The target is a plasmid stabilization system protein from Bacteroidota.

Target sequence: MEIILVWSQLAERQLRSIYDYYYVKASPSVAKKLTNRIVRKVSILEENPLIGQKEELLVDYTEDYRYLVEGNYKIVYWIQKQTITIAAIFDCRQNPVEMKNIT

Starting nanobody, numbered sequentially along the chain: QVQLQESGGGLVQPGGSLRLSCAASGFSLDDAIMSWVRQAPGEGREWVSSIIVFIDPTFYAKSVKGRFTIARDNVKNTLYLLMDSLKSDDTAVYYCAKGLNLSLSAYGSWGQGTQVTVSS

Here is the predicted structure of the unmutated complex.
Amino acid sequence: MEIILVWSQLAERQLRSIYDYYYVKASPSVAKKLTNRIVRKVSILEENPLIGQKEELLVDYTEDYRYLVEGNYKIVYWIQKQTITIAAIFDCRQNPVEMKNIT
Amino acid sequence: QVQLQESGGGLVQPGGSLRLSCAASGFSLDDAIMSWVRQAPGEGREWVSSIIVFIDPTFYAKSVKGRFTIARDNVKNTLYLLMDSLKSDDTAVYYCAKGLNLSLSAYGSWGQGTQVTVSS
């Protein structure tokens, strides 16, 4: 059975926001490289869904939330059967309490 | 108002090729994440391919990887699915959709679909 990787609307908006931020603050080339690195990190999950660490701040929720780190960004995802949902992309230096808003 | 209109489907023999088009209006493809989804008779919708247009990465279901190519034309604001080496299992109505979340976000952002039939 094929693993299906989907992005939540929140994660989609967060990826776009990261791109827009670095497009202005650095350059289009930097923005593209950074966001492509995030996308490539996410793609690893297709072959290794359980590679991420369990997300302790979300352990009380029904879903099995996990995360990966790419640079300063935490990629939060959850697994349901053969679907992997990218729930959010946060700056690792952000307030952890805000992460609970993704649920 | 977001509108999507698929075209380019038809009857083709196994091993054949088709190019599907999705004309978009009400938004710029340059700002979007776009997907192709298909639905065979009596089955649920199956994700086929996606592109994150603003940074170019493309993604494919394993069943179509190497045979299908997602592409776009920014001038025409049109998304494409280039289908090669078609098999009978590819028979379905093909939809384009705005977004990556196949379950809900697309119900107001889906086209009417275009039928692809692969039959000898």
């Amino acid at each position: 059975m094929e693993i299906i990787l989907v992005w939540s609307q929140l994660a989609e908006r967060q990826l776009r926001s990261i791109y827009d931020y670095y497009y202005v603050k650095a350059s289009p080339s930097v923005a593209k490289k950074l966001t492509n690195r995030i996308v490539r990190k996410v793609s690893i999950l297709e072959e290794n869904p359980l590679i991420g660490q369990k997300e302790e701040l979300l352990v009380d929720y029904t879903e099995d939330y996990r995360y990966l780190v790419e640079g300063n960004y935490k990629i939060v995802y959850w697994i349901q059967k053969q679907t992997i949902t990218i729930a959010a992309i946060f700056d690792c230096r952000q307030n952890p309490v805000e992460m609970k808003n993704i649920t | 108002q977001v509108q999507l209109q698929e075209s380019g489907g038809g009857l083709v023999q196994p091993g054949g090729s088709l190019r599907l088009s999705c004309a978009a209006s009400g938004f710029s493809l340059d700002d979007a994440i776009m997907s192709w989804v298909r639905q065979a008779p009596g089955e649920g919708r199956e994700w086929v391919s996606s592109i994150i247009v603003f940074i170019d990465p493309t993604f494919y279901a394993k069943s179509v990887k190497g045979r299908f190519t997602i592409a776009r034309d920014n001038v025409k604001n049109t998304l494409y699915l280039l289908m090669d080496s078609l098999k009978s299992d590819d028979t379905a109505v093909y939809y384009c959709a705005k977004g990556l979340n196949l379950s809900l976000s697309a119900y107001g952002s889906w086209g009417q679909g275009t039928q692809v039939t692969v039959s000898s």

Every effect comes from comparing modelled interfaces, so structures and outcomes alike are computed, not measured.

The first candidate makes I33H in CDR1 and N101Y in CDR3, and predicted affinity is essentially unchanged. Originally, I33 rests against target E12 and N101 grazes target W7. The variant cannot be placed reliably, so what the new rings touch is unknown. The starting design remains the baseline.

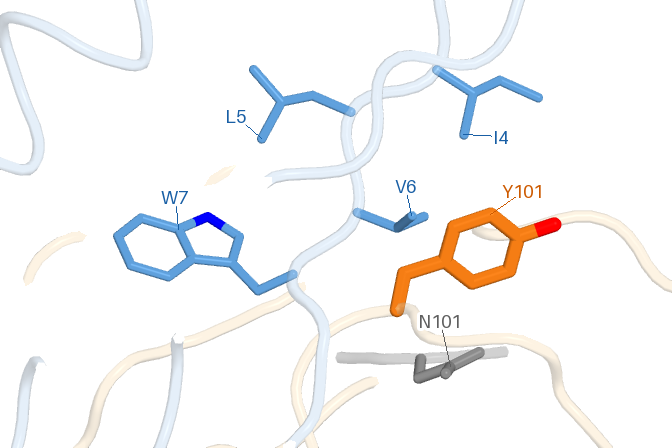
N101Y overlaid on the earlier pose, with the old side chain gray, the new one orange, and target I4, L5, V6 and W7 blue. The close-ups each come from a single predicted structure, whose polar contacts are dashed; the text counts only contacts that most of the models share.

Pairing D56W in CDR2 with N101M is predicted to bind worse. The old side chains only brush target K32 and W7, respectively. Removing a negative charge near that lysine may cost something, but there is no dependable pose to confirm it.

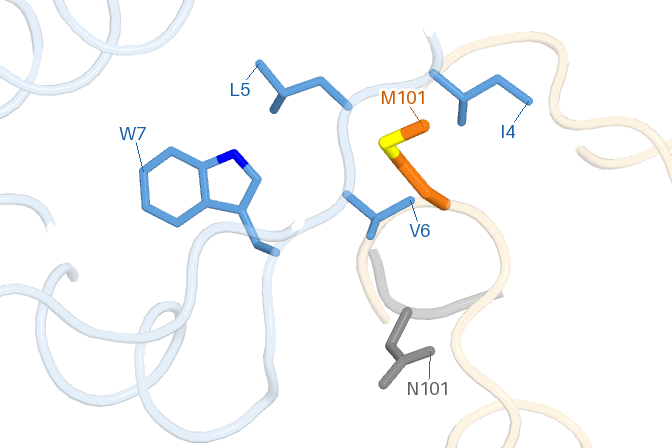
N101M overlaid on the earlier pose, beside target V6 and W7.

D56S with F59H, both in CDR2, ranks lower. Besides losing the aspartate, this candidate puts a more polar ring where F59 covers target V39. That plausibly suits a hydrophobic spot less well, though the new arrangement is uncertain.

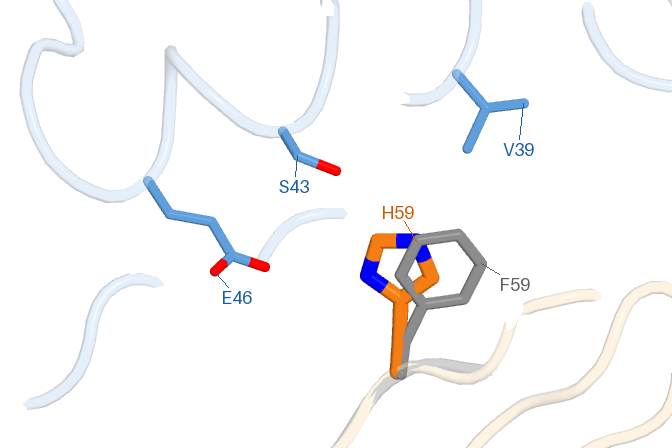
F59H superimposed on the earlier pose, near target V39, S43 and E46.

With D31W in CDR1 and F54E in CDR2, predicted affinity is lower. Binder D31 forms a salt bridge with target R16, while F54 lies against R16 and Y19 on that helix. No trustworthy pose emerges, but giving up either the ion pair or the aromatic packing could explain the loss.

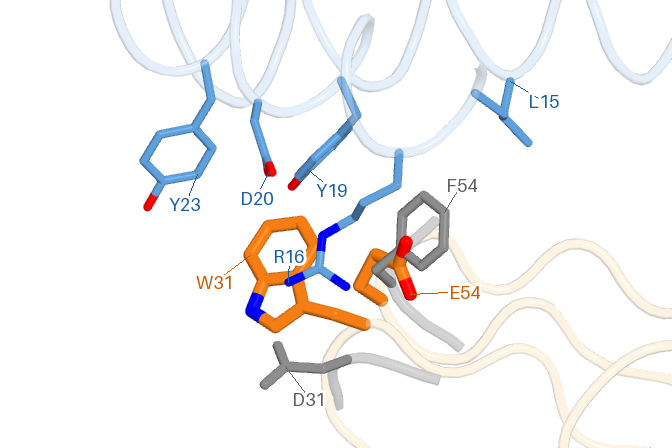
F54E and D31W overlaid on the earlier pose, near target R16 and Y19.

F54Y together with L102W in CDR3 is predicted to bind better and becomes the baseline. The tyrosine preserves the packing against target R16 and Y19, and the tryptophan reaches target V6, whereas leucine had no consistent partner. The backbones of binder I55 and N101 also gain hydrogen bonds to target N36 and E12, respectively. Neither substitution can be credited alone.

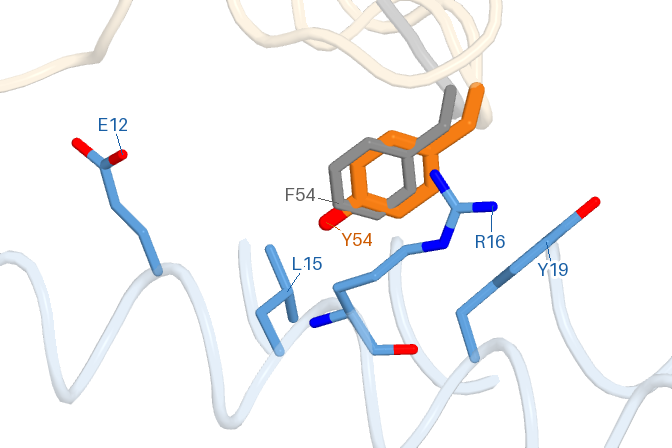
F54Y beside target E12, L15, R16 and Y19.

P57S in CDR2 is computed to be favorable and is carried forward. Proline sits against target N36, while serine only skims N36 and V39. Elsewhere, binder N101 gains a hydrogen bond to the backbone of target W7, so releasing the proline's constraint may let the binder settle better.

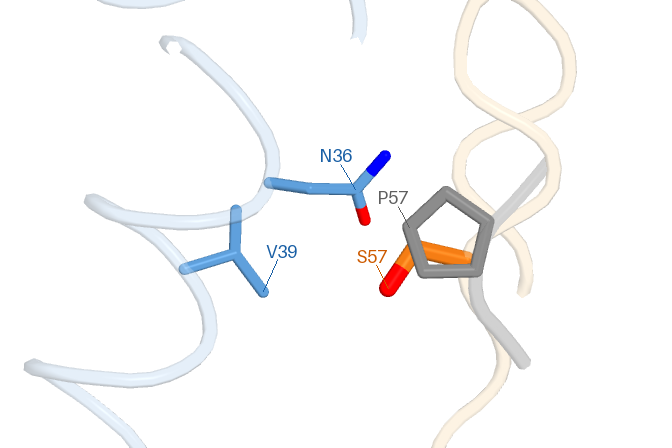
P57S next to target N36 and V39.

Combining Y54F with the CDR3 substitutions N101V and S105L ranks far lower. F54 still packs against the helix, but valine cannot make the side-chain hydrogen bond from N101 to the backbone of target W7. L105 loses serine's faint contact with target Q9, and a salt bridge from binder D56 to target K32 disappears. The missing polar contacts are a likely cause.

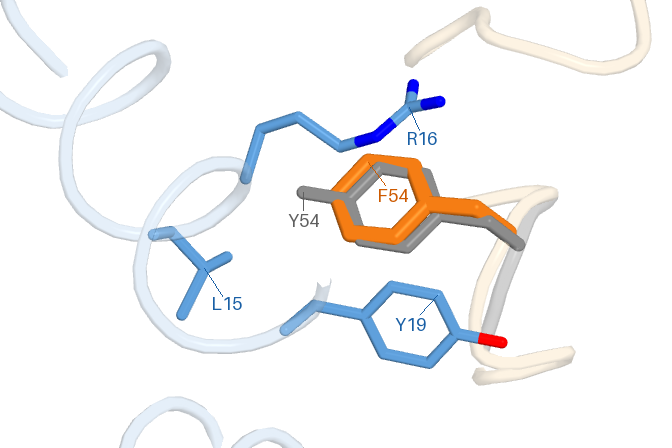
Y54F against target L15, R16 and Y19.

For I55K in CDR2 plus Y107K in CDR3, predicted affinity is much lower. In the baseline, I55 nestles among target Y19, K32, T35 and N36, and Y107 hydrogen-bonds to target E12. The variant has no reliable placement, but a positive charge probably fits poorly into that snug site beside K32.

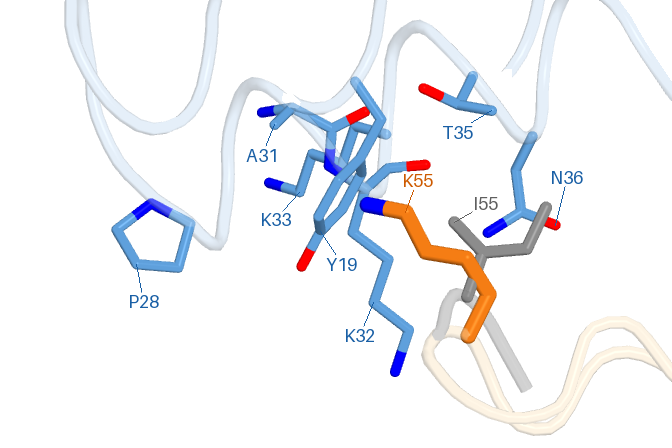
I55K overlaid on the earlier pose, among target Y19, K32, T35 and N36.

A32H in CDR1 with L100R in CDR3 ranks higher, and both are kept. Binder position 32 has no stable contact before or after. The arginine retains leucine's packing on target W7 and its backbone hydrogen bond to E12, then adds packing on target L5, hydrogen bonds to the L5 and W7 backbones, and a salt bridge with E46. This network probably outweighs losses elsewhere, including the bridge from binder D56 to target K32.

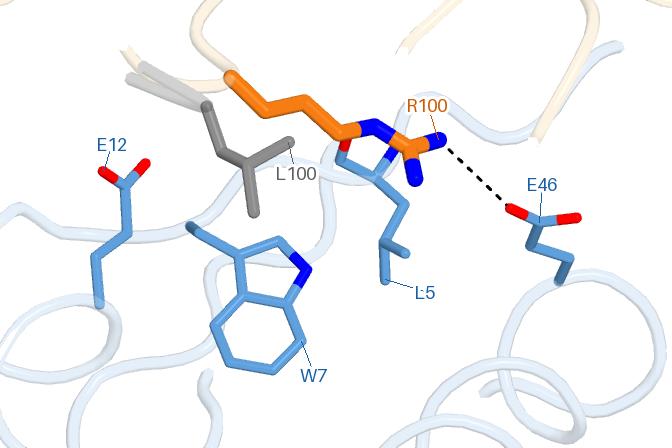
L100R with target L5, W7, E12 and E46.

S103R in CDR3 leaves predicted affinity about level and is not adopted. Serine has no lasting contact, and arginine just reaches target I4 and T83, apparently too lightly to matter.

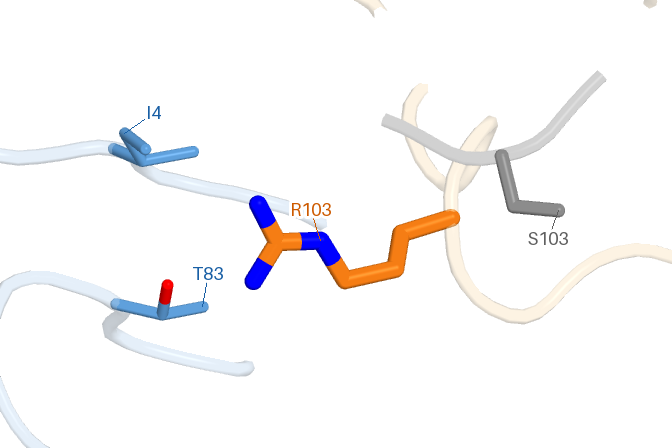
S103R near target I4 and T83.

The candidate carrying I33V and W102F is predicted to bind far worse. The shorter valine loses isoleucine's contacts with target W7 and E12. The binder shifts, and residue 102 leaves target I4 and V6 for W7, E12 and L15, while binder I55 stops packing against target K32 and N36. New polar contacts from CDR2 apparently fail to compensate.

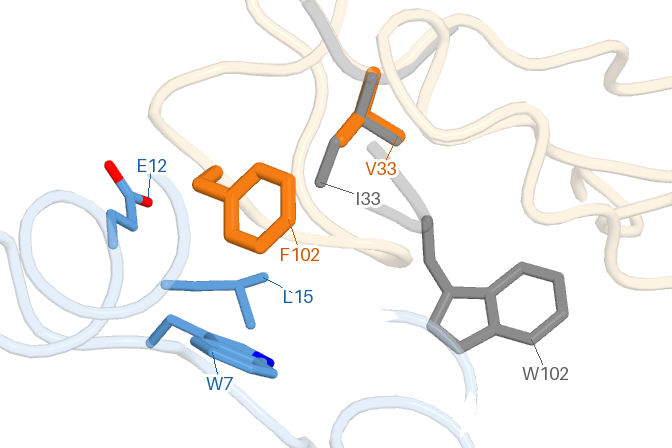
W102F and I33V near target W7, E12 and L15, with the old binder superimposed on the new pose.

S57N is computed to be roughly neutral, so serine stays. Both side chains hydrogen-bond to target N36, which suggests that either small polar residue can do this job.

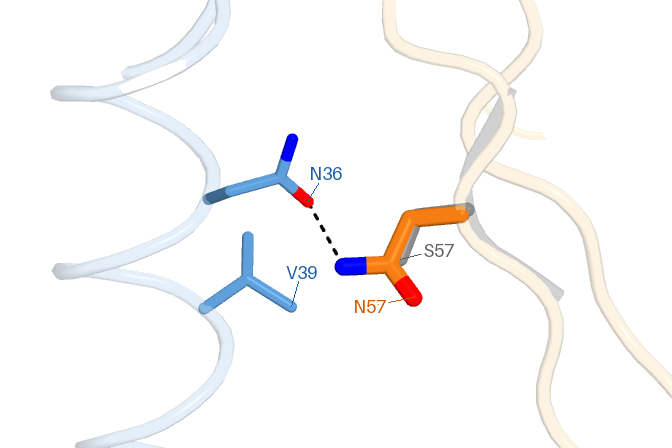
S57N beside target N36 and V39.

Introducing I55Q and W102M lowers predicted affinity sharply. Glutamine hydrogen-bonds to target T35 and N36 where isoleucine packed against them, and methionine keeps target I4 but lets go of V6. Binder R100 also loses its bond to the target L5 backbone. The new hydrogen bonds may not repay the cost of burying a polar group, although the two substitutions cannot be separated.

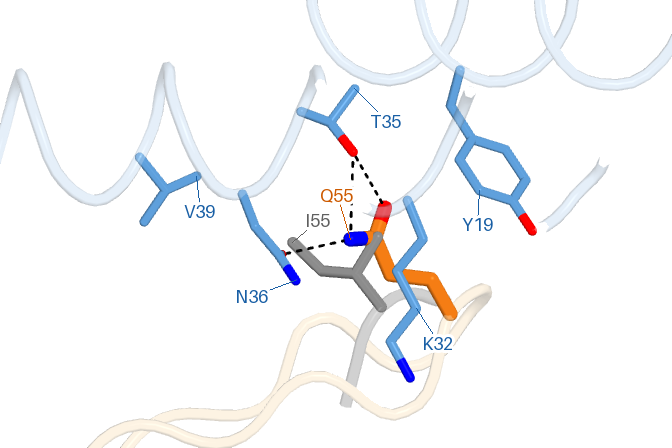
I55Q among target Y19, K32, T35, N36 and V39.

I55A with R100Y is computed to be unfavorable. Of isoleucine's packing partners, alanine retains only target Y19. In a shifted pose, the tyrosine lies against target W7, V39 and S43, without arginine's hydrogen bonds or its salt bridge to E46. Both changes plausibly contribute.

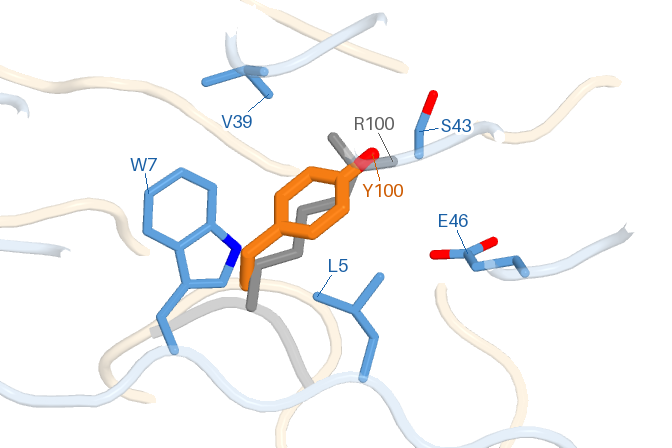
R100Y near target W7, V39, S43 and E46, with the old binder superimposed on the new pose.

With V53A in CDR2, W102I and S103R, predicted affinity is higher, and all three enter the baseline. Position 53 makes no persistent contact either way, I102 keeps target I4 but not V6, and R103 grazes target T83. These local contacts hardly explain the gain, and S103R alone was neutral. The benefit may be indirect: binder N101 now covers target V6, I55 regains its backbone hydrogen bond to target N36, and D56 again pairs with target K32.

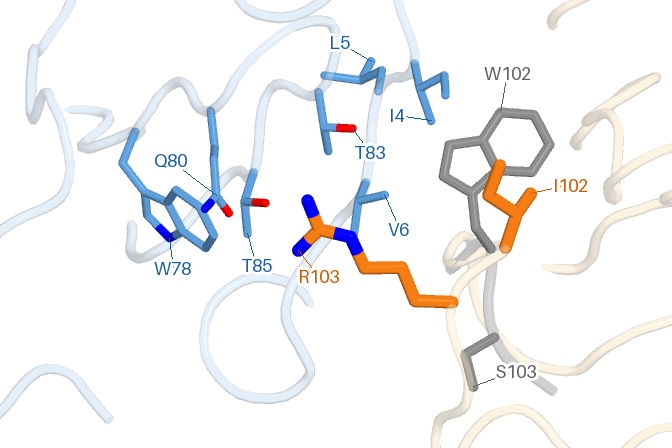
W102I and S103R beside target I4, V6 and T83.

I33P, joined by G99S and Y107R in CDR3, ranks much lower. Proline keeps target E12 but loses W7, and R107 gives up tyrosine's packing on target Q9. S99 turns a glancing contact with target E12 into a hydrogen bond, yet its neighbor R100 loses its bonds to the target L5 and W7 backbones. A loosened hold on that strand is a reasonable explanation.

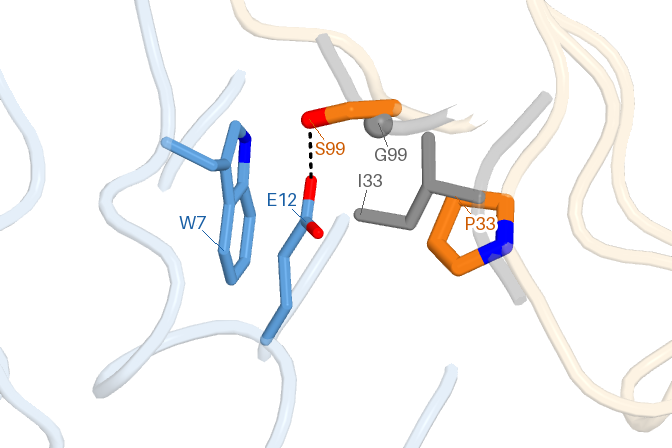
I33P and G99S with target W7 and E12.

The combination of Y54F, S57A and R100L is predicted to bind far worse. No convincing pose is available to inspect. Chemically, though, alanine lacks the hydroxyl that bonds to target N36, and leucine cannot reproduce arginine's salt bridge with target E46 or its side-chain bond to the L5 backbone.

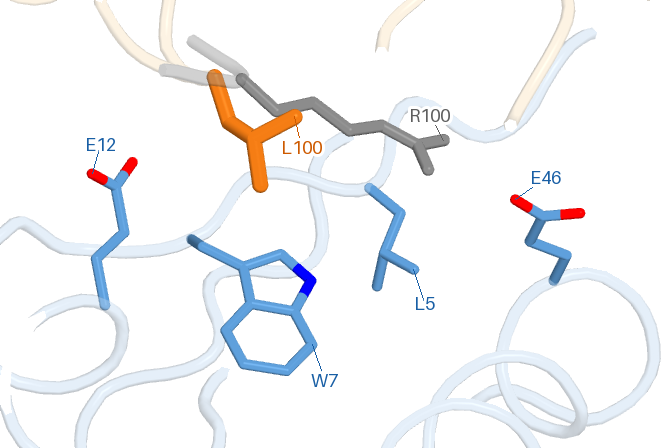
R100L near target L5, W7, E12 and E46.

R100F on its own is computed to be strongly unfavorable. Phenylalanine still leans on target W7, and its backbone still bonds to E12, but the L5 contacts, the backbone pairing with W7 and the E46 salt bridge are gone. This isolates the arginine's importance and suggests that packing on W7 cannot replace its polar network.

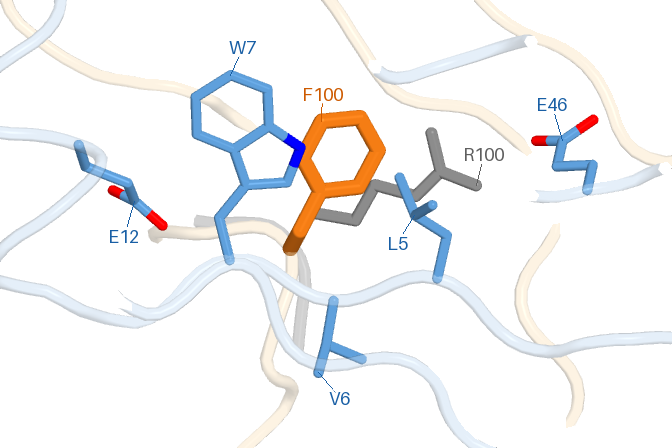
R100F with target L5, V6, W7, E12 and E46.

The best design overall is the baseline established by V53A, W102I and S103R. Relative to the start it carries A32H, V53A, F54Y, P57S, L100R, L102I and S103R. Its predicted affinity is far higher, and its interface is modelled with confidence.

Final sequence: QVQLQESGGGLVQPGGSLRLSCAASGFSLDDHIMSWVRQAPGEGREWVSSIIAYIDSTFYAKSVKGRFTIARDNVKNTLYLLMDSLKSDDTAVYYCAKGRNIRLSAYGSWGQGTQVTVSS

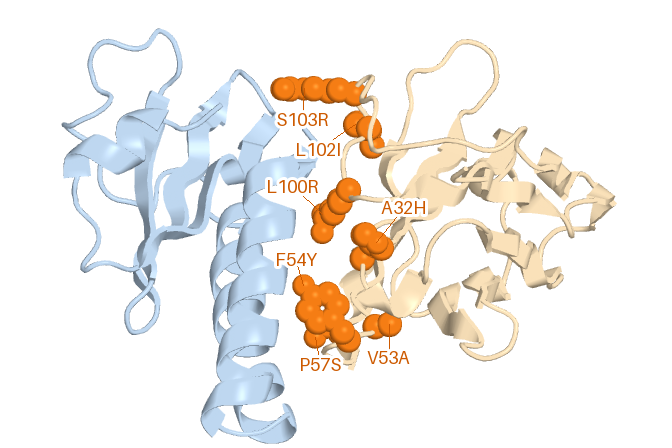
The final complex, with the target pale blue, the binder pale orange, and side chains that differ from the start as orange spheres.

The predictions favor a binder that holds the target's first strand with CDR3 and its helices with CDR1 and CDR2. The clearest preference is arginine at binder position 100, linking target L5, W7, E12 and E46. Around it, binder I33 covers target W7 and E12, N101 meets target V6, and Y107 lies on target Q9. A hydrophobic residue at 102 reaches target I4, though size alone does not decide the result, since tryptophan and isoleucine both appear in improved designs.

On the helices, the favored arrangement has an acidic residue at 31 for target R16, an aromatic ring at 54 for R16 and Y19, and isoleucine at 55 among target Y19, K32, T35, N36 and V39. Binder D56 pairs with target K32, serine or asparagine at 57 bonds to target N36, and binder I52 and F59 cover target V39.

The predictions argue most directly against trading R100 for a hydrophobic or aromatic side chain. Charged, polar or very small residues at 55, valine or proline at 33, and loss of the aspartates at 31 or 56 also look worth avoiding, although that evidence comes only from candidates with several substitutions.